# Side-chain replacements in a minibinder against a nucleoside 2-deoxyribosyltransferase-like protein

A tyrosine ends the sequence of the target, a nucleoside 2-deoxyribosyltransferase-like protein from Candidatus Saccharimonadia. It lay beside a patch of nonpolar helix and strand residues bordered by charged loops. A 65-residue minibinder faced this site, mainly with its second helix. All structures and effects on binding were computed, and none was measured.

Target: MRVISPDNRGLHEILPSVDLFLAGGITNCPDWQAEALALLSNQDITVANPRRKRALAFQGKGATHQIEWEYEYLKRARVVLFWFPKESLCPIALFELGKELESGSRVVIGVHPEYSRRFDVITQVRCYDPEFPVYDKLADVVVAAQLALNY

Starting binder: NELEIELRRLLERFQKTSSQLTEVKAEHAKNPGSPELKNKIFRDIIKLVALSRQISDAIEEIAKQ

Folding the sequences together gives this model.
């Protein structure tokens, strides 16, 4: 498994594609990205992880770089995994989910049962496709991503 | 009881989706470049993962009775 992040861009500034993008909570929530990566550690895949070791300010050159990095790798991911933790609203992830669903991207969606806007996410996804699953557990959304990457 | 009715409903949905996946995989083998077939396979896989969890949870709840 290869992991790229805004702290590094792998061997090149921008890769032509990645297998998986980990979208969702970063600020004020547990490092669920580390848990997801641990579950995927034996896979021969490239994962884009937007979570930095240190948080950045919400504006300025560092924030611009982060936003541009996420924009590019969302486009280049074969599968986008969304996780909405209970600890944070994740307003940018909500914005990104709407964009990815409308564009027809391959998404897997996880929402913690206690996420504050869970009803909004589930209802919007149901409007998109009544049979589109939303997972309650991070481990299940990771399994869904892993299996989907085989096709 | 309600839990057993729910489990039966989940098993029926699982069987239906599994049969659909088998059919789409056979079509994909004949036409491996089709984005439509890959997307259908993707959709069936993610549904089966969700149903598997729901079935497991229903069994656990029945076992607590």
């Amino acid at each position: 498994m290869r992991v790229i992040s805004p702290d590094n861009r792998g061997l090149h500034e921008i890769l032509p594609s990645v297998d998986l993008f980990l979208a969702g909570g970063i600020t004020n929530c547990p490092d669920w990205q580390a848990e997801a990566l641990a579950l995927l550690s034996n896979q021969d895949i490239t994962v884009a992880n937007p979570r930095r070791k240190r948080a950045l300010a919400f504006q300025g050159k560092g924030a611009t770089h982060q936003i541009e990095w996420e924009y590019e790798y969302l486009k280049r991911a074969r599968v986008v995994l969304f996780w909405f933790p209970k600890e944070s609203l994740c307003p940018i992830a909500l914005f990104e989910l709407g964009k990815e669903l409308e564009s027809g991207s391959r998404v897997v969606i996880g929402v913690h049962p206690e996420y504050s806007r869970r009803f909004d996410v589930i209802t919007q996804v149901r409007c998109y496709d009544p049979e589109f699953p939303v997972y309650d557990k991070l481990a299940d959304v990771v399994v869904a991503a892993q299996l989907a990457l085989n096709y | 009881n309600e839990l057993e009715i729910e489990l039966r409903r989940l098993l029926e949905r699982f069987q239906k989706t599994s049969s659909q996946l088998t059919e789409v995989k056979a079509e994909h083998a004949k036409n491996p470049g089709s984005p439509e077939l890959k997307n259908k396979i993707f959709r069936d896989i993610i549904k089966l993962v969700a149903l598997s969890r729901q079935i497991s949870d229903a069994i656990e709840e029945i076992a607590k009775q």

Residues numbered up to 65 below belong to the binder, and higher numbers to the target. Each design was built on and compared with the reference, the best design up to that point.

## Phe42→Val + Lys47→Asn

Phe42 rested on target Arg106, Val107, Val108 and Ala148, while Lys47 paired with Glu131. The replacements were predicted to destabilize the complex severely. No reliable pose emerged, perhaps because both nonpolar bulk and a salt bridge were removed.

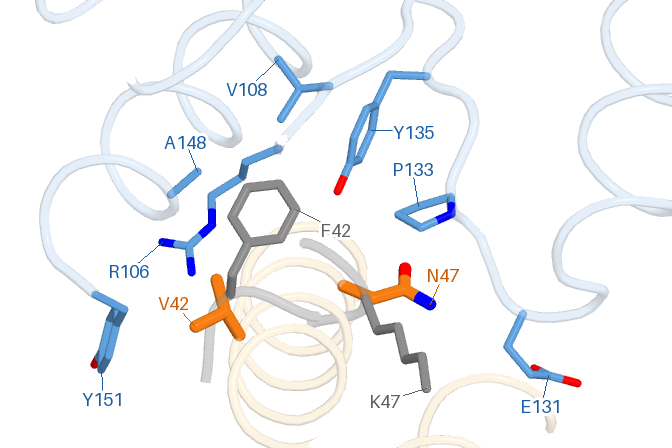
Phe42→Val + Lys47→Asn near Arg106, Val108 and Glu131, with old side chains gray, new ones orange and target residues blue. These views use one predicted model apiece and draw its polar contacts as dashes; the text counts only contacts that most of the models share.

## Lys38→Gln + Arg43→Gly

Lys38 grazed Arg106 and Tyr151; Arg43 engaged Tyr128, Asp129 and Phe132. The modelled interaction got weaker. Gln38 hydrogen-bonded to Arg106, but glycine made no lasting contact and may also have loosened the helix.

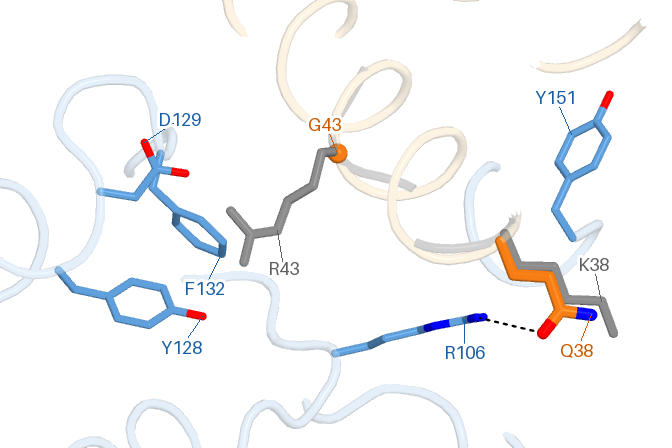
Lys38→Gln + Arg43→Gly with Arg106, Tyr128 and Asp129.

## Phe42→Glu + Val49→Leu

Phe42 covered the strand valines, and Val49 met Tyr135, Val143 and Ala144. Predicted binding was badly impaired. The model found no convincing arrangement; a carboxylate on a nonpolar patch or crowding by leucine could have been responsible.

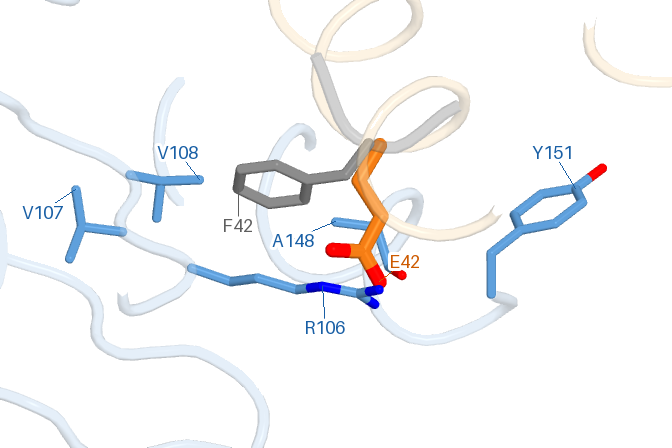
Phe42→Glu overlaid on the earlier pose, near Val107, Val108 and Ala148.

## Lys25→Ile + Ala50→Ile

Lys25, in the first helix, hydrogen-bonded to Tyr151, and Ala50 sat against Pro133. This pair was expected to hurt greatly. The binder's placement became uncertain, possibly because isoleucine overfilled the space beside Pro133.

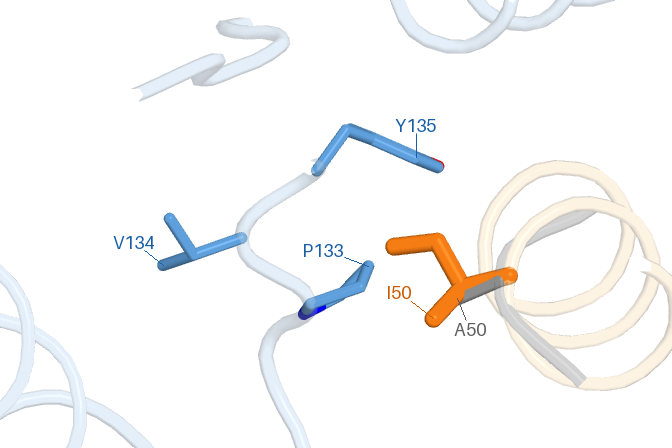
Ala50→Ile overlaid on the earlier pose, beside Pro133 and Tyr135.

## Ile41→Gln + Ile46→Asn

Ile41 leaned on Tyr151, and Ile46 on Phe132 and Pro133. The modelled interaction became much weaker. Gln41 scarcely reached Tyr151, and Asn46 gained a hydrogen bond to Tyr135 but left Phe132, suggesting that polar bonding poorly replaced nonpolar burial.

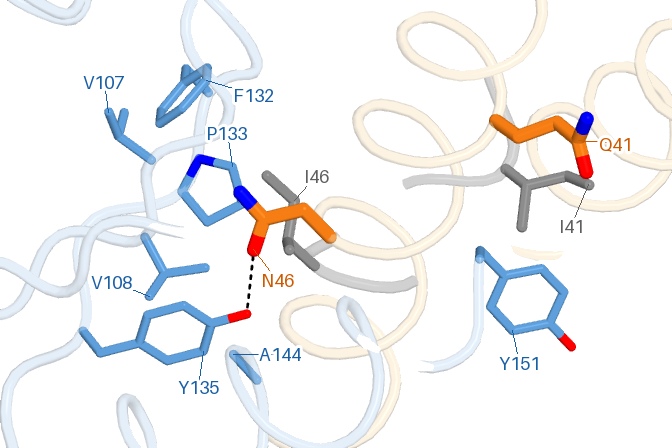
Ile41→Gln + Ile46→Asn with Phe132, Tyr135 and Tyr151.

## Asn39→Ser + Arg43→Tyr

Asn39 brushed Arg106, while Arg43 formed a salt bridge with Asp129. The design was predicted to impair binding. Ser39 remained marginal, and Tyr43 bonded to the backbone of Ser105 and Val107, apparently without compensating for arginine's lost charge pairing.

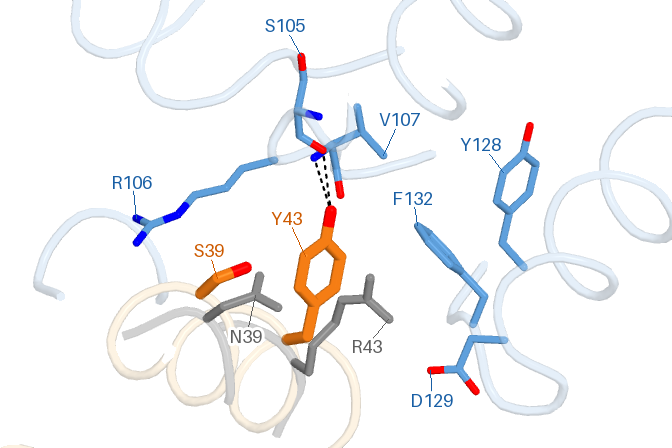
Asn39→Ser + Arg43→Tyr with Ser105, Val107 and Asp129.

## Ile45→Ala + Ala50→Gly

Ile45 lay against Leu147 and Tyr151, and Ala50 against Pro133. A large destabilization was predicted. Both smaller residues made only glancing contact and Phe42 lost the strand valines, as though the interface had been hollowed out.

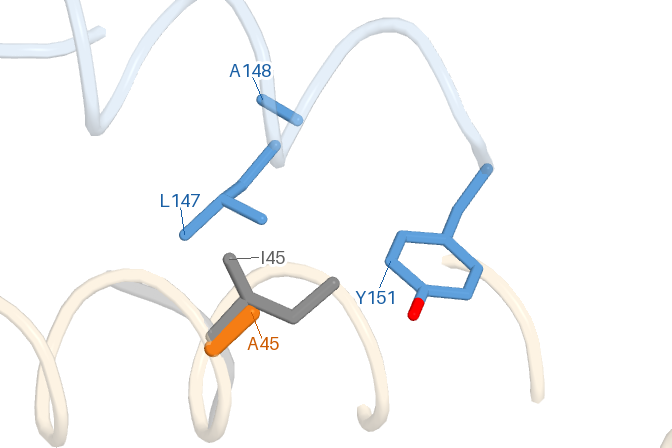
Ile45→Ala beside Leu147, Ala148 and Tyr151.

## Ile41→Val + Arg53→Ser

Ile41 touched Tyr151; Arg53 paired with Asp140 but lay near the positive Lys137. The modelled interaction got stronger, and this design became the reference. Val41 retained its contact, and His28 took over from Lys25 in hydrogen-bonding to Tyr151. Ser53 bonded to Asp140, plausibly satisfying it without repelling Lys137.

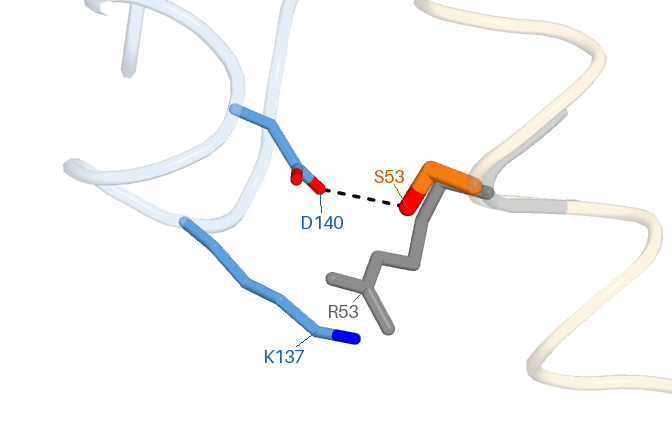
Arg53→Ser beside Lys137 and Asp140.

## Asn39→Gln + Ala50→Asn

Asn39 now hydrogen-bonded to Arg106, and Ala50 touched Pro133 and Tyr135. The replacements were expected to hurt. Gln39 reached the Glu102 backbone, Asn50 bonded to Tyr135, and the binder shifted, detaching Lys25 and His28 from Tyr151. The longer side chains may not have fitted the previous pose.

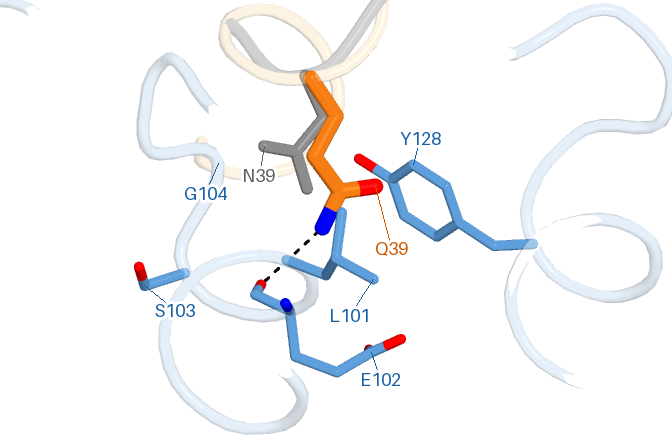
Asn39→Gln with Glu102, Gly104 and Tyr128, the old binder overlaid on the new pose.

## Lys38→His + Asn39→Asp

Lys38 sat near the like charges of Arg78 and Arg106, and Asn39 bonded to the latter. This pair was predicted to stabilize the complex and was carried forward. His38 hydrogen-bonded to Arg106 and touched Tyr151, while Asp39 formed a salt bridge with Arg106. Repulsion had probably given way to attraction.

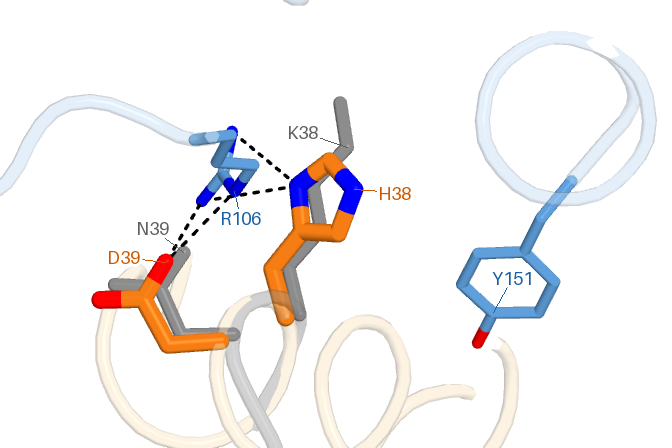
Lys38→His + Asn39→Asp with Arg106 and Tyr151.

## Pro35→Glu + Ile59→Lys

Pro35 skimmed Arg106, and Ile59 had no persistent target contact. Predicted binding improved, so both replacements entered the reference. Glu35 engaged Arg106 through a salt bridge and a backbone hydrogen bond. Lys59 stayed off the target, making glutamate the likelier contributor, although neither was tried alone.

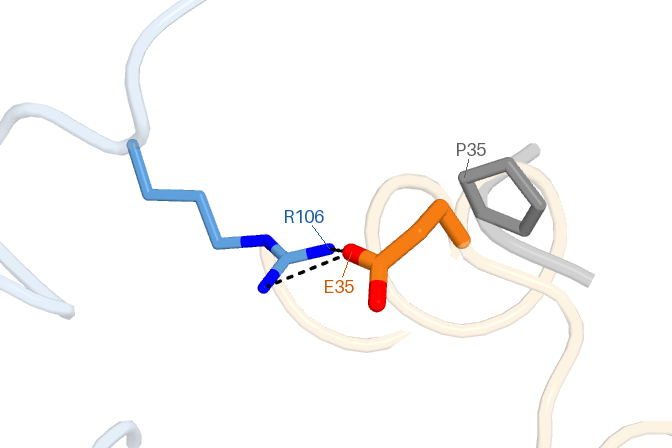
Pro35→Glu beside Arg106.

## Lys25→Tyr + Ser53→Tyr

Lys25 rested on Tyr151, and Ser53 bonded to Asp140. The design was predicted to impair binding sharply. Tyr25 still met Tyr151, but Tyr53 merely pressed against Asp140, and Val49 lost Val143. A rigid ring may have suited this charged edge poorly.

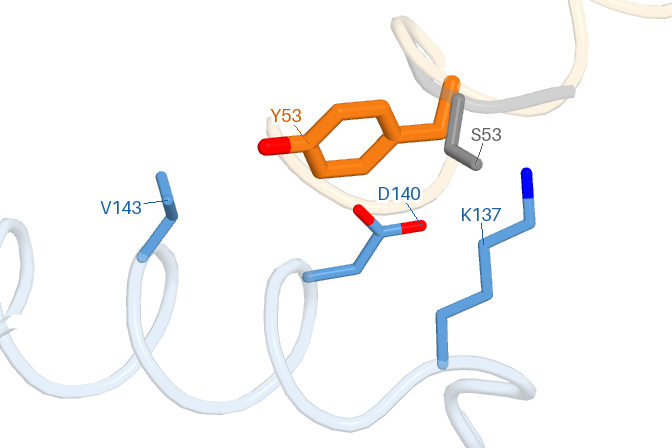
Ser53→Tyr with Lys137, Asp140 and Val143.

## His28→Phe + Asp57→Ala

His28 hydrogen-bonded to Tyr151, and Asp57 paired with Lys137. The modelled interaction weakened. Phe28 kept contact without the hydrogen bond, and Ala57 disengaged. Either polar loss could have mattered, even though His38 gained a bond to Tyr151.

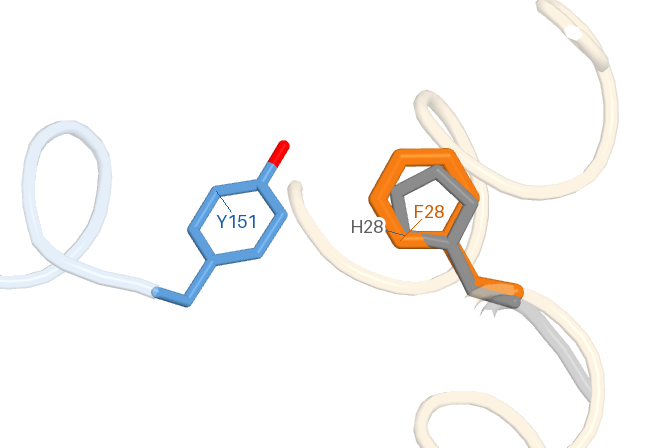
His28→Phe beside Tyr151.

## Glu35→Lys + Ile45→Val

Glu35 paired with Arg106, while Ile45 spanned Leu147, Ala148 and Tyr151. These replacements were predicted to destabilize the complex. Lys35 hardly met Arg106, Val45 fell short of Ala148, and His28 left Tyr151. Charge reversal and reduced bulk were both plausible causes.

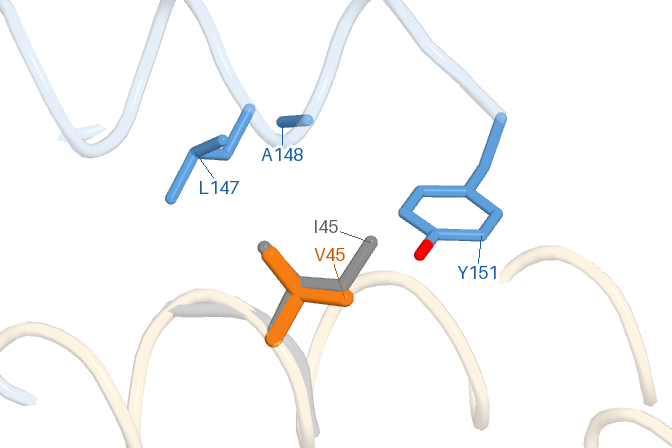
Ile45→Val with Leu147, Ala148 and Tyr151.

## Phe42→Arg + Val49→Thr

Phe42 by now also reached Val79, and Val49 still met Tyr135, Val143 and Ala144. The pair was expected to hurt severely. No dependable pose was obtained. Both replacements brought polarity to nonpolar surfaces, and arginine may also have repelled Arg106.

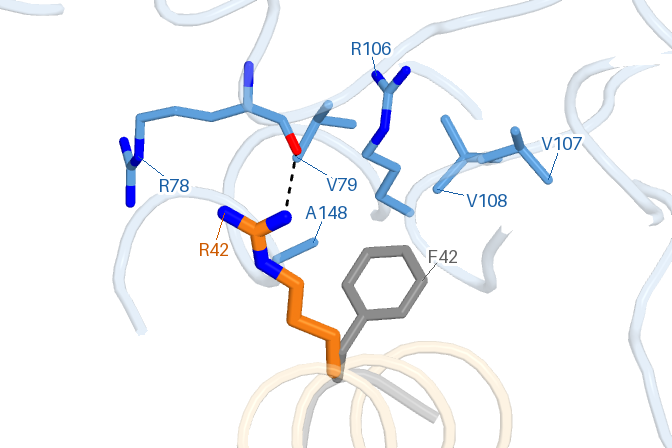
Phe42→Arg among Arg78, Val79, Arg106 and Val108.

## Asp39→Gln + Phe42→His

Asp39 paired with Arg106, beside the patch covered by Phe42. Binding was predicted to suffer. Gln39 turned to the Gly104 backbone, while His42 stayed on Arg106 and bonded to the Val107 backbone. Its ring may have preserved the pose, but the salt bridge and the packing on the valines and Ala148 were gone.

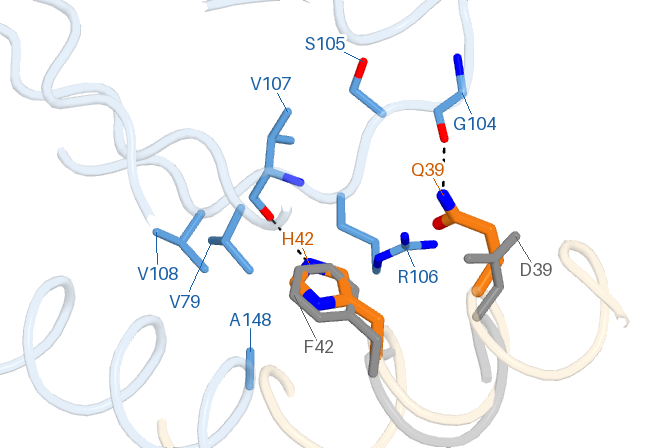
Asp39→Gln + Phe42→His with Gly104, Arg106 and Val107.

## Phe42→Gln + Arg43→Met

Phe42 occupied the nonpolar patch, and Arg43 engaged Tyr128, Asp129 and Phe132. The modelled interaction got far weaker. The binder could not be placed reliably, presumably because glutamine lacked the ring and methionine the charge.

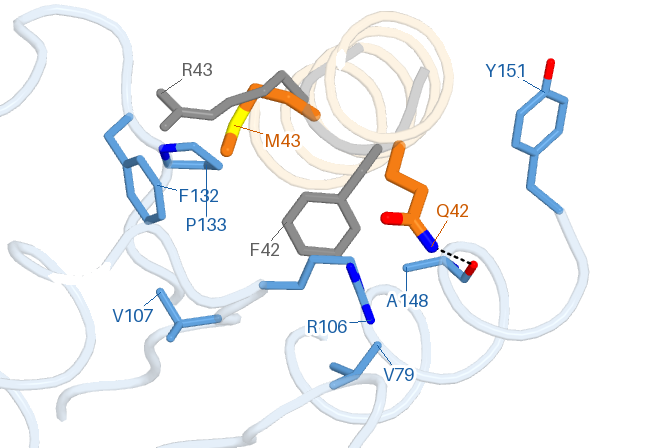
Phe42→Gln + Arg43→Met with Val79, Arg106 and Phe132.

## Val41→Asn + Lys47→Arg

Val41 touched Tyr151, and Lys47 paired with Glu131. The design was predicted to impair binding. Yet Asn41 added a hydrogen bond to Tyr151, and Arg47 bridged Asp129 and Glu131, so the contacts did not explain the outcome.

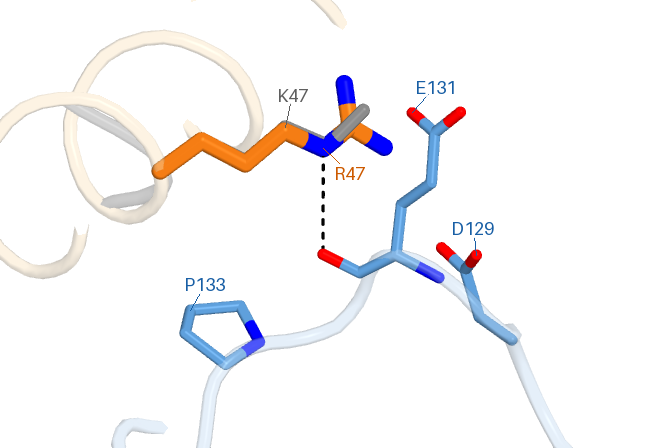
Lys47→Arg with Asp129, Glu131 and Pro133.

## Asp39→Asn + Phe42→Ile

Asp39 and Phe42 both met Arg106, with the ring extending over the strand valines. The complex was predicted to be greatly destabilized. Asn39 moved to Gly104, Ile42 kept only Arg106, and Glu35 lost its salt bridge while His38 left Arg106. Nonpolar character without a ring seemed insufficient, although the missing charge may have contributed.

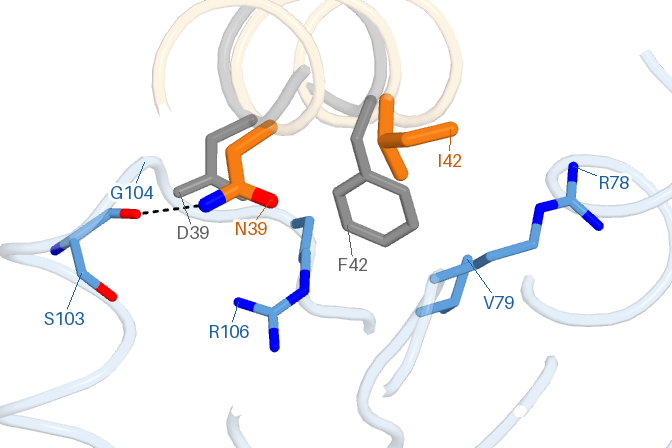
Asp39→Asn + Phe42→Ile with Val79, Gly104 and Arg106, the old binder overlaid on the new pose.

## The final design and what the target favors

The best design carried Pro35→Glu + Lys38→His + Asn39→Asp + Ile41→Val + Arg53→Ser + Ile59→Lys. It was predicted to bind far better than the starting binder, with a confidently modelled interface.

Final binder: NELEIELRRLLERFQKTSSQLTEVKAEHAKNPGSEELHDKVFRDIIKLVALSSQISDAKEEIAKQ

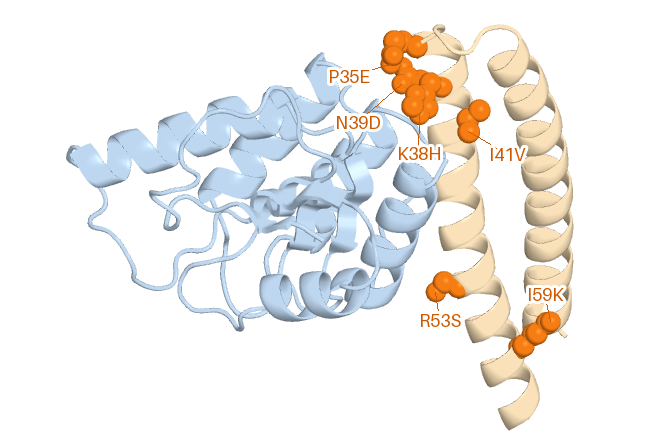
The final complex, with the target pale blue, the binder pale orange and side chains differing from the start as orange spheres.

Because replacements came in pairs, individual preferences remained inferences. The predictions favored a nonpolar center: Phe42 over Val79, Val107, Val108 and Ala148, Ile45 on Leu147, Ile46 on Phe132, Val49 on Val143 and Ala144, and a small Ala50 against Pro133. Every design that replaced one of these fared worse, and most that replaced Phe42 lacked a reliable pose. Target Tyr151 was best met by nonpolar Val41 and hydrogen-bonding His28, with Lys25 alongside.

Around this center, the predictions favored complementary charge: acidic Glu35 and Asp39 with His38 at Arg106, basic Arg43 and Lys47 at Asp129 and Glu131, and Asp57 at Lys137, with a small polar Ser53 at Asp140. They argued against positive charge near Arg106 or Lys137, against resizing the central side chains, and against trading nonpolar packing for extra hydrogen bonds.